Scientist: The target is SsrA-binding protein from Pseudomonadota, which helps rescue stalled ribosomes. The site is a patch of strands bordered by helices and loops, and the design is a 93-residue minibinder.

Target: MNITENRKAYHNYFIEDKYEAGISLQGWEVKAIKQNRVQLQESYIIIRNSEIFIVGMHISPLHTASKITDIDPKRNRKMLLKAKEINKLIGKVDQKGYSLVPLNLHFKNNLIKVEFALGKGKKSYDKRESLKNKEWNREKERLFKFSR

Starting design: EDFEDIEDLIAEFEGDDDGYLARLFLDAIKQYFEDEDGEEEYLIRVLRQIIFFAEEDGDEEMAELVEELLEDLEDGDEDPDEVIRRFLRRRRR

Modelled complex:
Amino acid sequence: MNITENRKAYHNYFIEDKYEAGISLQGWEVKAIKQNRVQLQESYIIIRNSEIFIVGMHISPLHTASKITDIDPKRNRKMLLKAKEINKLIGKVDQKGYSLVPLNLHFKNNLIKVEFALGKGKKSYDKRESLKNKEWNREKERLFKFSR
Amino acid sequence: EDFEDIEDLIAEFEGDDDGYLARLFLDAIKQYFEDEDGEEEYLIRVLRQIIFFAEEDGDEEMAELVEELLEDLEDGDEDPDEVIRRFLRRRRR
Repeated sequence: MNITENRKAYHNYFIEDKYEAGISLQGWEVKAIKQNRVQLQESYIIIRNSEIFIVGMHISPLHTASKITDIDPKRNRKMLLKAKEINKLIGKVDQKGYSLVPLNLHFKNNLIKVEFALGKGKKSYDKRESLKNKEWNREKERLFKFSR
Repeated sequence: EDFEDIEDLIAEFEGDDDGYLARLFLDAIKQYFEDEDGEEEYLIRVLRQIIFFAEEDGDEEMAELVEELLEDLEDGDEDPDEVIRRFLRRRRR
């Protein structure tokens, strides 16, 4: 069940492998996310110190959270993956032109999960290479459709 | 270890730039100085990720700013603490 999607991800990146992780959330954050008070479009995924974080995700507190003194709507939030999985992602992100991008938040087994992906950026060189590949693939698809 | 107060340098830098990538950049610098282990390699990885996102967001100014620090760090023979402090001093307002 989707909570929210990062629609910009598919416009800004070529999306490759997809992954899923939990998020370390505070109680007020869980309540706010359940009421869709979360913005994913300006968030990023950062690997730091062999840990992985979703950063820039804004969660707006509910009015019932007025007694909580340590509310930070944009705090960095640790993503929950095994160390082995994080080490594999580090190797992939160390490839030039790649990073991890959040795709959506969703519920799985009553837990909030983030789906994220290895994304290839569209720098001028990478954009030129991608346009060649897309044009080639579209040409093959047209030829395939036409000959059918 | 001879710290000019890195928090004062960060505060001067932070005053005019409120984008989330700018906050992430400054947080990465703070954590580098708070950690005892000299995690230059992890800082460099975070800086590369920030550059990547800034370029894809079309924020050339942020990308060039962070890339300048990254190049200074990767040029390589200086103490990273001095490189970062000099970088922040040059950009202080």

Colleague: Every structure and binding effect here is computed, not measured. Swaps are in the binder, and the partners they touch are in the target. Each trial is compared with the reference, the best design so far.

Scientist: What about E39G/Q49K/F53L? Glu39 has no steady partner, Gln49 touches Ile46 and hydrogen-bonds to the Ile47 backbone, and Phe53 rests against Tyr13, Tyr44, Ile46 and Ser99.

Colleague: Predicted affinity decreases sharply, and no reliable pose emerges. Leucine may underfill the ring's space, and lysine cannot accept hydrogen bonds as an amide does.

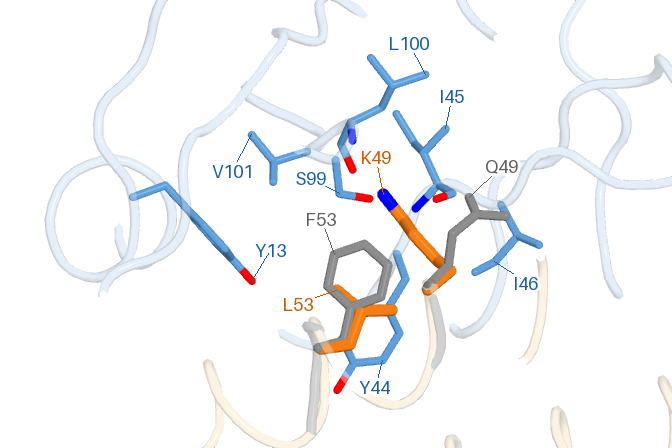
F53L/Q49K overlaid on the earlier pose near Tyr13, Tyr44 and Ile46, with old side chains gray, new ones orange and target residues blue. Each close-up shows one of several predicted models, with close polar atoms joined by dashes; some don't hold up in repeat predictions, and the text doesn't count them.

Scientist: And Q31K/F53R/E56F? Gln31 hydrogen-bonds to Arg48, Phe53 has the same partners, and Glu56 touches Tyr13, Gly121 and the backbone of Lys122 and Lys123.

Colleague: Predicted binding is far weaker, with the placement uncertain. Putting positive charges beside the target's Arg48 and in a largely nonpolar patch probably hurts.

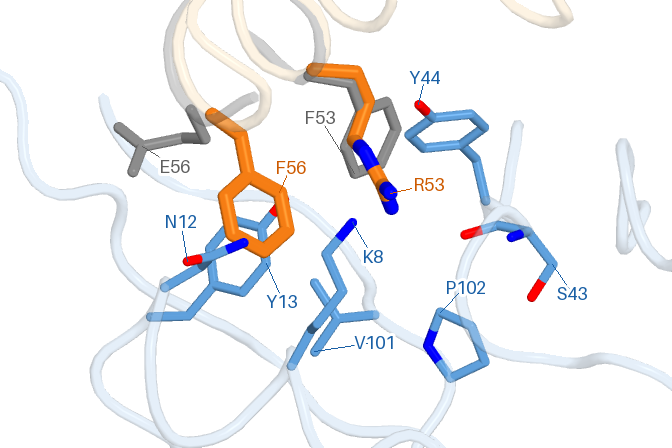
E56F/F53R overlaid on the earlier pose near Asn12, Tyr13 and Tyr44.

Scientist: In Q31E/G38V/D57A, Gln31 meets Arg48, Gly38 is free, and Asp57 hydrogen-bonds to Tyr44. What happens?

Colleague: The calculation disfavors it and settles on no trustworthy arrangement. Alanine cannot keep that hydrogen bond, which may contribute.

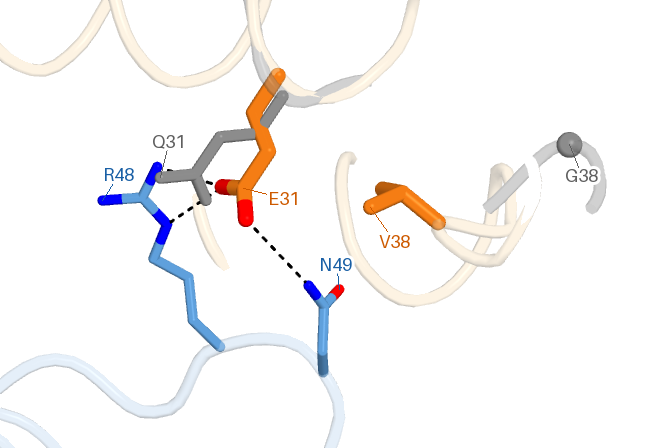
Q31E/G38V beside Arg48 and Asn49.

Scientist: How about A28V/Y32M/F52R? Ala28 and Tyr32 graze Arg48, while Phe52 lies against Tyr13, Gly97, Tyr98, Ser99 and Gly121.

Colleague: It is a poorer predicted binder, with no dependable pose. Arginine may be an awkward fit on that surface.

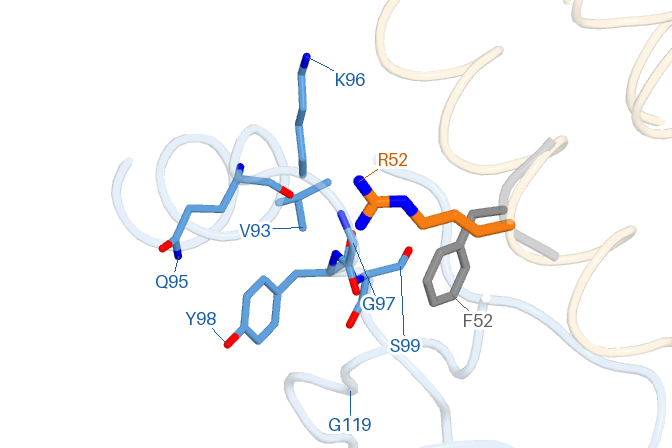
F52R overlaid on the earlier pose near Gly97, Tyr98 and Ser99.

Scientist: F52N/E56V replaces that same ring, plus the glutamate by Tyr13, Gly121, Lys122 and Lys123. How does it fare?

Colleague: Predicted affinity increases, making this the reference. Asn52 hydrogen-bonds to the Tyr98 backbone, and Val56 nestles against Asn12 and Tyr13. A compact amide may suit exposed backbone, and valine the aromatic ring, though their effects are not separated.

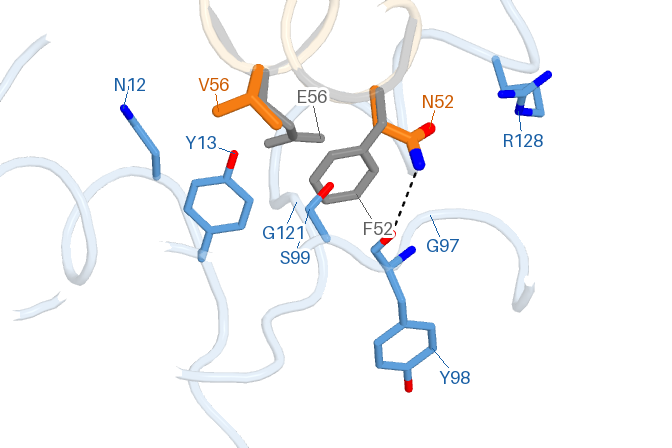
E56V/F52N near Asn12, Tyr13 and Tyr98, with the old binder overlaid on the new pose.

Scientist: Then Q31G/V56E? Gln31 now only brushes Arg48 and Asn49, and Val56 contacts Asn12 and Tyr13.

Colleague: Predicted binding is weaker. Glu56 hydrogen-bonds along Lys122, Lys123 and Ser124, while Gly31 stays marginal. Those bonds may not repay removing water from a charge, or glycine may loosen the binder's second helix.

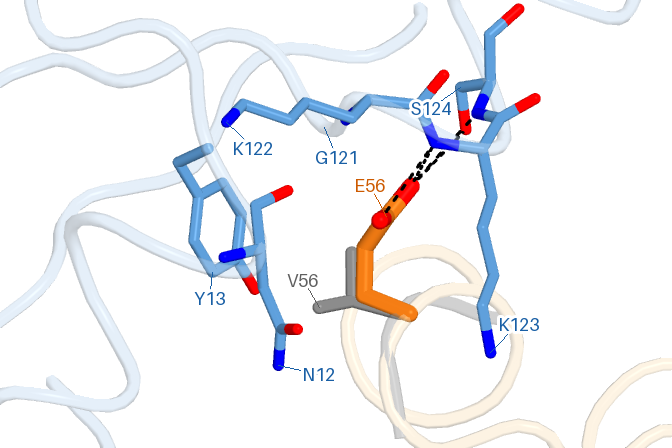
V56E near Tyr13, Lys122, Lys123 and Ser124.

Scientist: What of L21Y/N52S, where Leu21 leans on Tyr44 and Asn52 bonds to the Tyr98 backbone?

Colleague: It is strongly disfavored by the calculation, and the pose becomes unreliable. Serine may fall short of the backbone, or tyrosine may crowd the target's Tyr44.

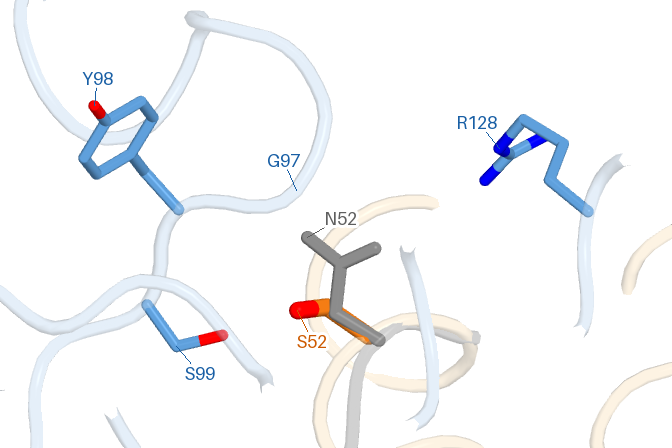
N52S overlaid on the earlier pose near Gly97, Tyr98 and Ser99.

Scientist: And L24Y/E68R/R93D? Leu24 touches Val55, and the other two lack lasting contacts.

Colleague: Predicted affinity decreases. Tyr24 reaches Tyr44, Ile46, Val55 and Gly56, while the binder's Tyr20 leaves Val55. The bulky ring may displace its neighbor, though the charge reversals could also matter.

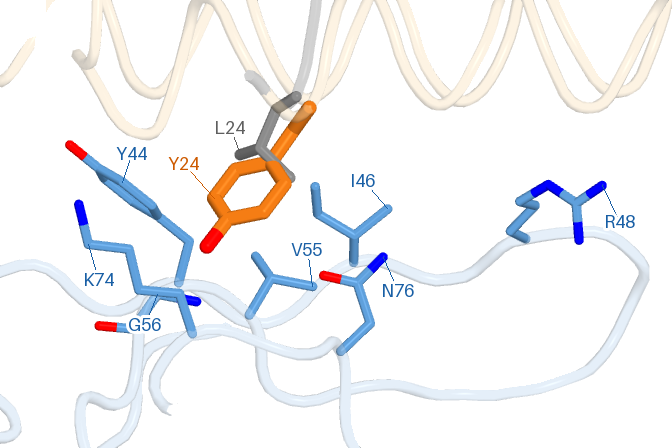
L24Y among Tyr44, Ile46, Val55 and Gly56.

Scientist: In L24M/R45L/G58P, Leu24 is on Val55, Arg45 touches Ile90 and forms a salt bridge with Asp94, and Gly58 skims Lys127. The result?

Colleague: A poorer predicted binder. Met24 moves to Tyr44 and Ile46, Leu45 makes only glancing contacts, and Pro58 has no steady partner. The binder's Arg48 takes over the bridge to Asp94, perhaps an incomplete substitute.

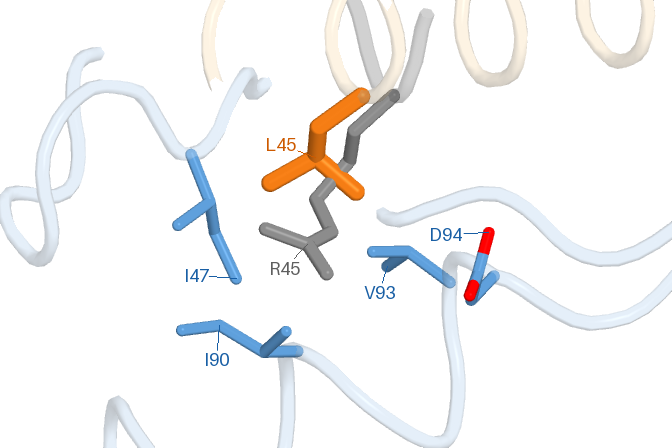
R45L near Ile90, Val93 and Asp94.

Scientist: What does L24Q/R45P/E71D do? It changes the same leucine and arginine, plus a glutamate away from the target.

Colleague: Predicted binding weakens. Gln24 touches Ile46 and Val55 and bonds to Asn76, but Pro45 loses both partners. The binder's Arg48 again covers Asp94, yet proline probably strains the third helix.

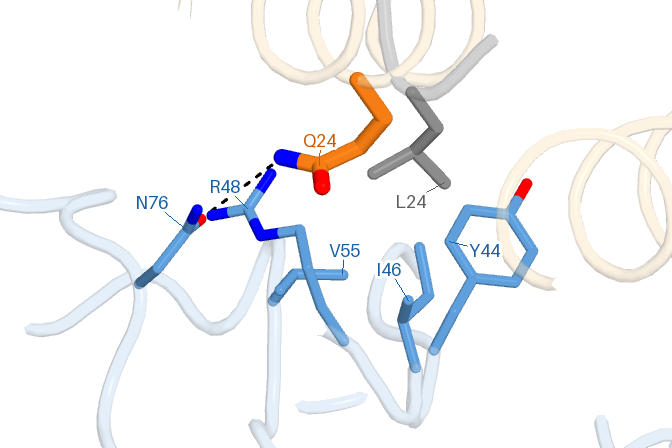
L24Q near Ile46, Val55 and Asn76.

Scientist: And R45F/Q49W/R90M? Arg45 pairs with Asp94, Gln49 bonds to the Ile47 backbone, and Arg90 is unengaged.

Colleague: Predicted affinity decreases steeply, leaving no credible pose. Large aromatics probably fit badly in place of these polar links.

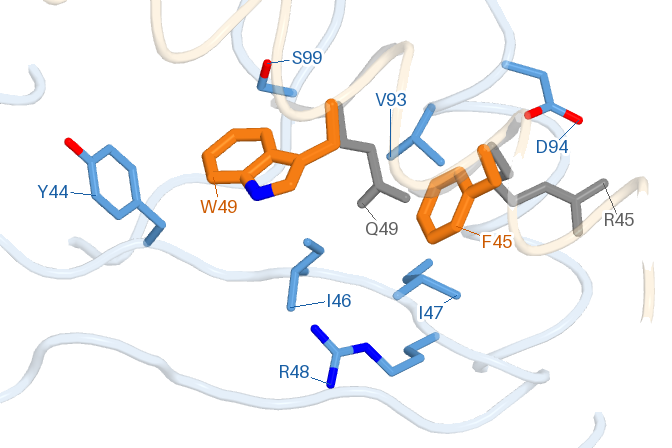
Q49W/R45F overlaid on the earlier pose near Ile46, Ile47 and Asp94.

Scientist: How about Y20P/Y42D/G76S? Tyr20 covers Val55 and Gly56, Tyr42 touches Asn49, and Gly76 has no steady contact.

Colleague: The calculation favors it, so it becomes the reference. Pro20 sits against Glu42 and Tyr44, Asp42 keeps Asn49, and the binder's Leu24 gains Ile46. Proline is often tolerated near a helix's start, and its compact ring may allow a closer fit.

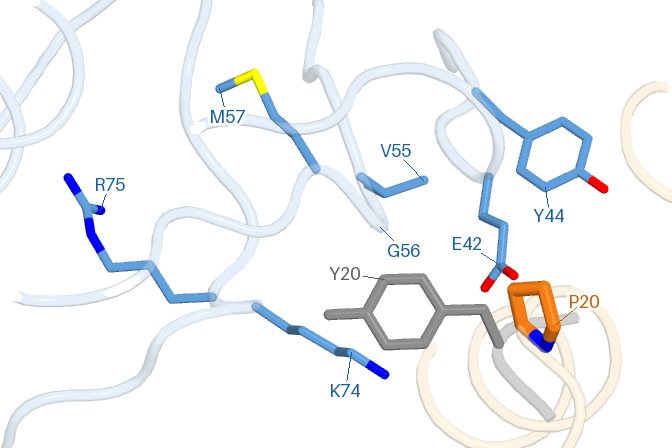
Y20P near Glu42, Tyr44, Val55 and Gly56.

Scientist: Then V46E/E60Q, with Val46 against Arg48 and Glu60 just reaching Asn133?

Colleague: Predicted affinity is about unchanged, and the reference stays. The binder's Glu46 and Asp27 form salt bridges with the target's Arg48, but its Asp42 loses Asn49 and its Gln49 loses Ile46. Gains and losses may cancel.

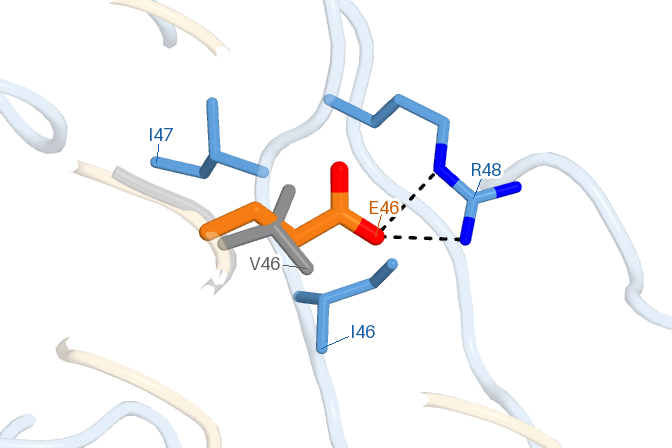
V46E beside Ile46, Ile47 and Arg48.

Scientist: What about L24A/D37G/G38V? Leu24 contacts Ile46 and Val55, and neither loop residue has a steady partner.

Colleague: Predicted binding is stronger, and all three carry forward. Ala24 only grazes Ile46, Val38 settles against Asn49, and the binder's Asp27, Val46 and Gln49 gain Asn76, Ile46 and Ile47, respectively. Alanine may let the helices seat better. G38V also appeared in a disfavored trial, so context seems to matter.

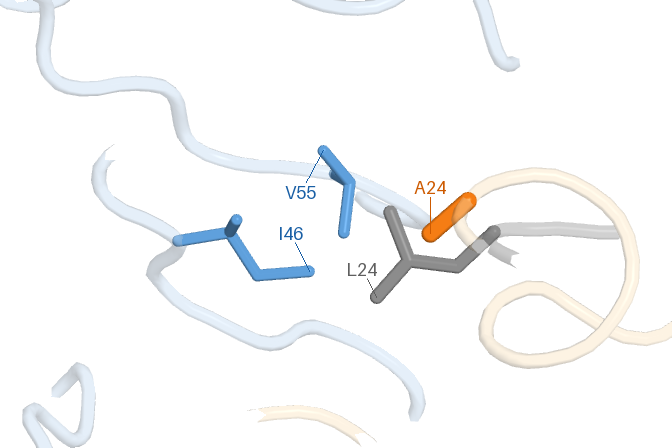
L24A beside Ile46 and Val55.

Scientist: And P20W/Q31T/G37H? Pro20 touches Tyr44 and Gly56, Gln31 bonds to Arg48, and Gly37 brushes Asn49.

Colleague: This is a poorer predicted binder, and its pose shifts. Trp20 adds Lys74, but Thr31 loses the hydrogen bond. Tryptophan's bulk or threonine's short reach could be responsible.

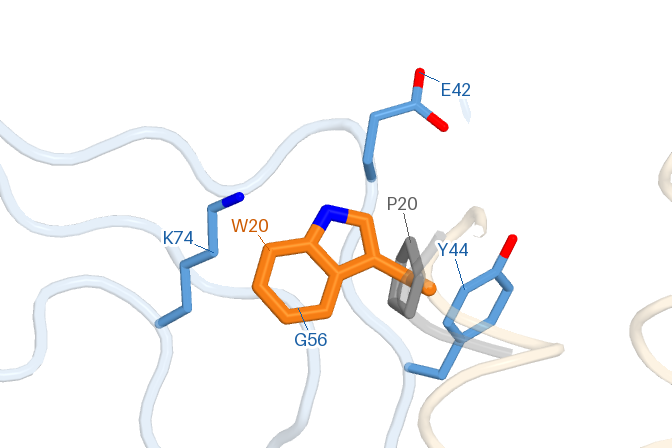
P20W near Tyr44, Gly56 and Lys74.

Scientist: In R23E/F53Q/V56F, Arg23 skims Asp72 and Lys74, Phe53 meets Tyr44, Ile45 and Ser99, and Val56 meets Asn12 and Tyr13. What follows?

Colleague: Predicted affinity decreases greatly, and the binder moves. Gln53 keeps Tyr44 and bonds to the Ile45 backbone, while Phe56 spreads over Tyr13, Gly97 and Gly121. The central ring is probably hard to replace, and a ring at 56 may be too large.

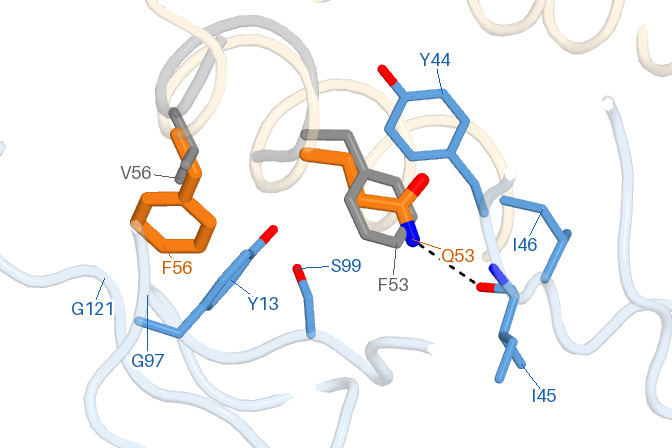
F53Q/V56F near Tyr13, Tyr44, Ile45 and Ser99.

Scientist: How does R23K/Q49H/D57S fare? Arg23 is peripheral, Gln49 holds Ile46 and Ile47, and Asp57 bridges to Lys8 and bonds to Tyr44.

Colleague: It is heavily disfavored by the calculation, with no convincing placement. Histidine may miss the backbone bond, and serine cannot form a salt bridge.

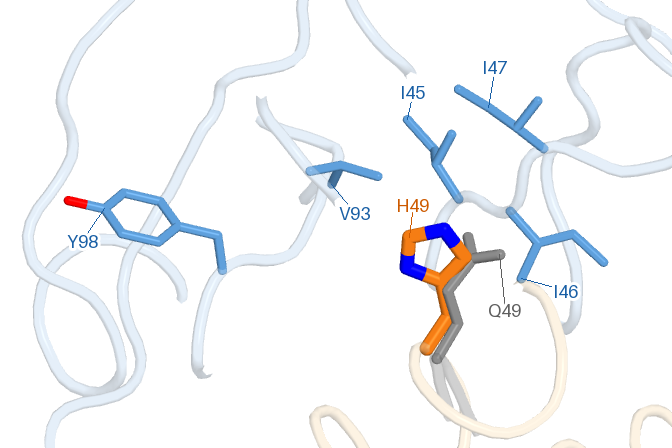
Q49H near Ile45, Ile46 and Ile47.

Scientist: And L21E/D57S/E64A? Leu21 rests on Tyr44, Asp57 links Lys8 and Tyr44, and Glu64 grazes Lys134.

Colleague: Predicted binding is much weaker. Glu21 still touches Tyr44 and adds a hydrogen bond through its backbone, but Ser57 holds neither partner. Losing the aspartate is a plausible cause, as is placing a charge against the ring.

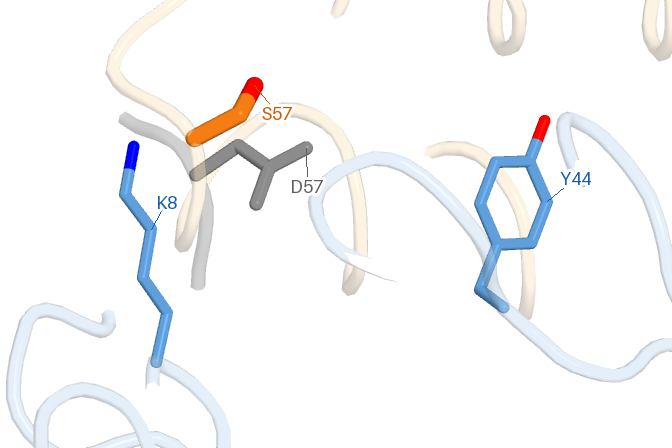
D57S beside Lys8 and Tyr44.

Scientist: Which design is best overall?

Colleague: The one combining F52N/E56V, Y20P/Y42D/G76S and L24A/D37G/G38V. Its predicted binding is far stronger than at the start, with a confidently modelled interface.

Final design: EDFEDIEDLIAEFEGDDDGPLARAFLDAIKQYFEDEGVEEEDLIRVLRQIINFAEVDGDEEMAELVEELLEDLEDSDEDPDEVIRRFLRRRRR

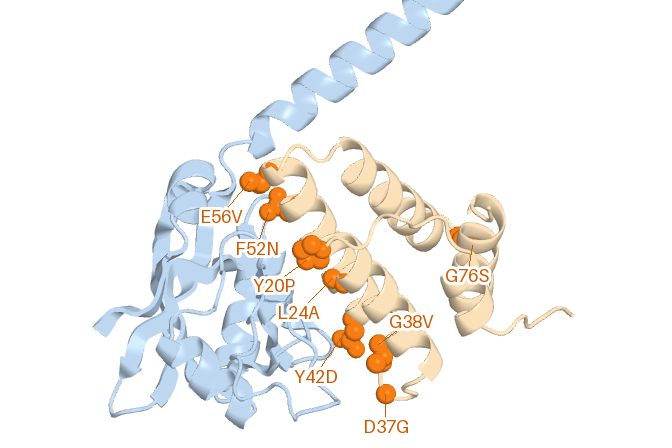
The final complex, with the target pale blue, the binder pale orange and changed side chains as orange spheres.

Scientist: So what does this target want from a binder?

Colleague: The predictions favor nonpolar contact around the target's Tyr44 and Ile46, from the binder's Pro20, Leu21, Val46 and aromatic Phe53. Polar links surround it, running from binder to target: Gln49 to the Ile47 backbone, Asp57 to Lys8 and Tyr44, Arg45 to Asp94, Gln31 to Arg48, and Asn52, in the final model, to Ser99. Compact side chains are favored at binder positions 20, 24 and 56.

The predictions argue against bulk at those positions, proline inside the third helix, and replacing Gln49, Phe53 or Asp57. Extra hydrogen bonds alone do not ensure stronger predicted binding. Since swaps always come in groups, each single-position preference remains an inference.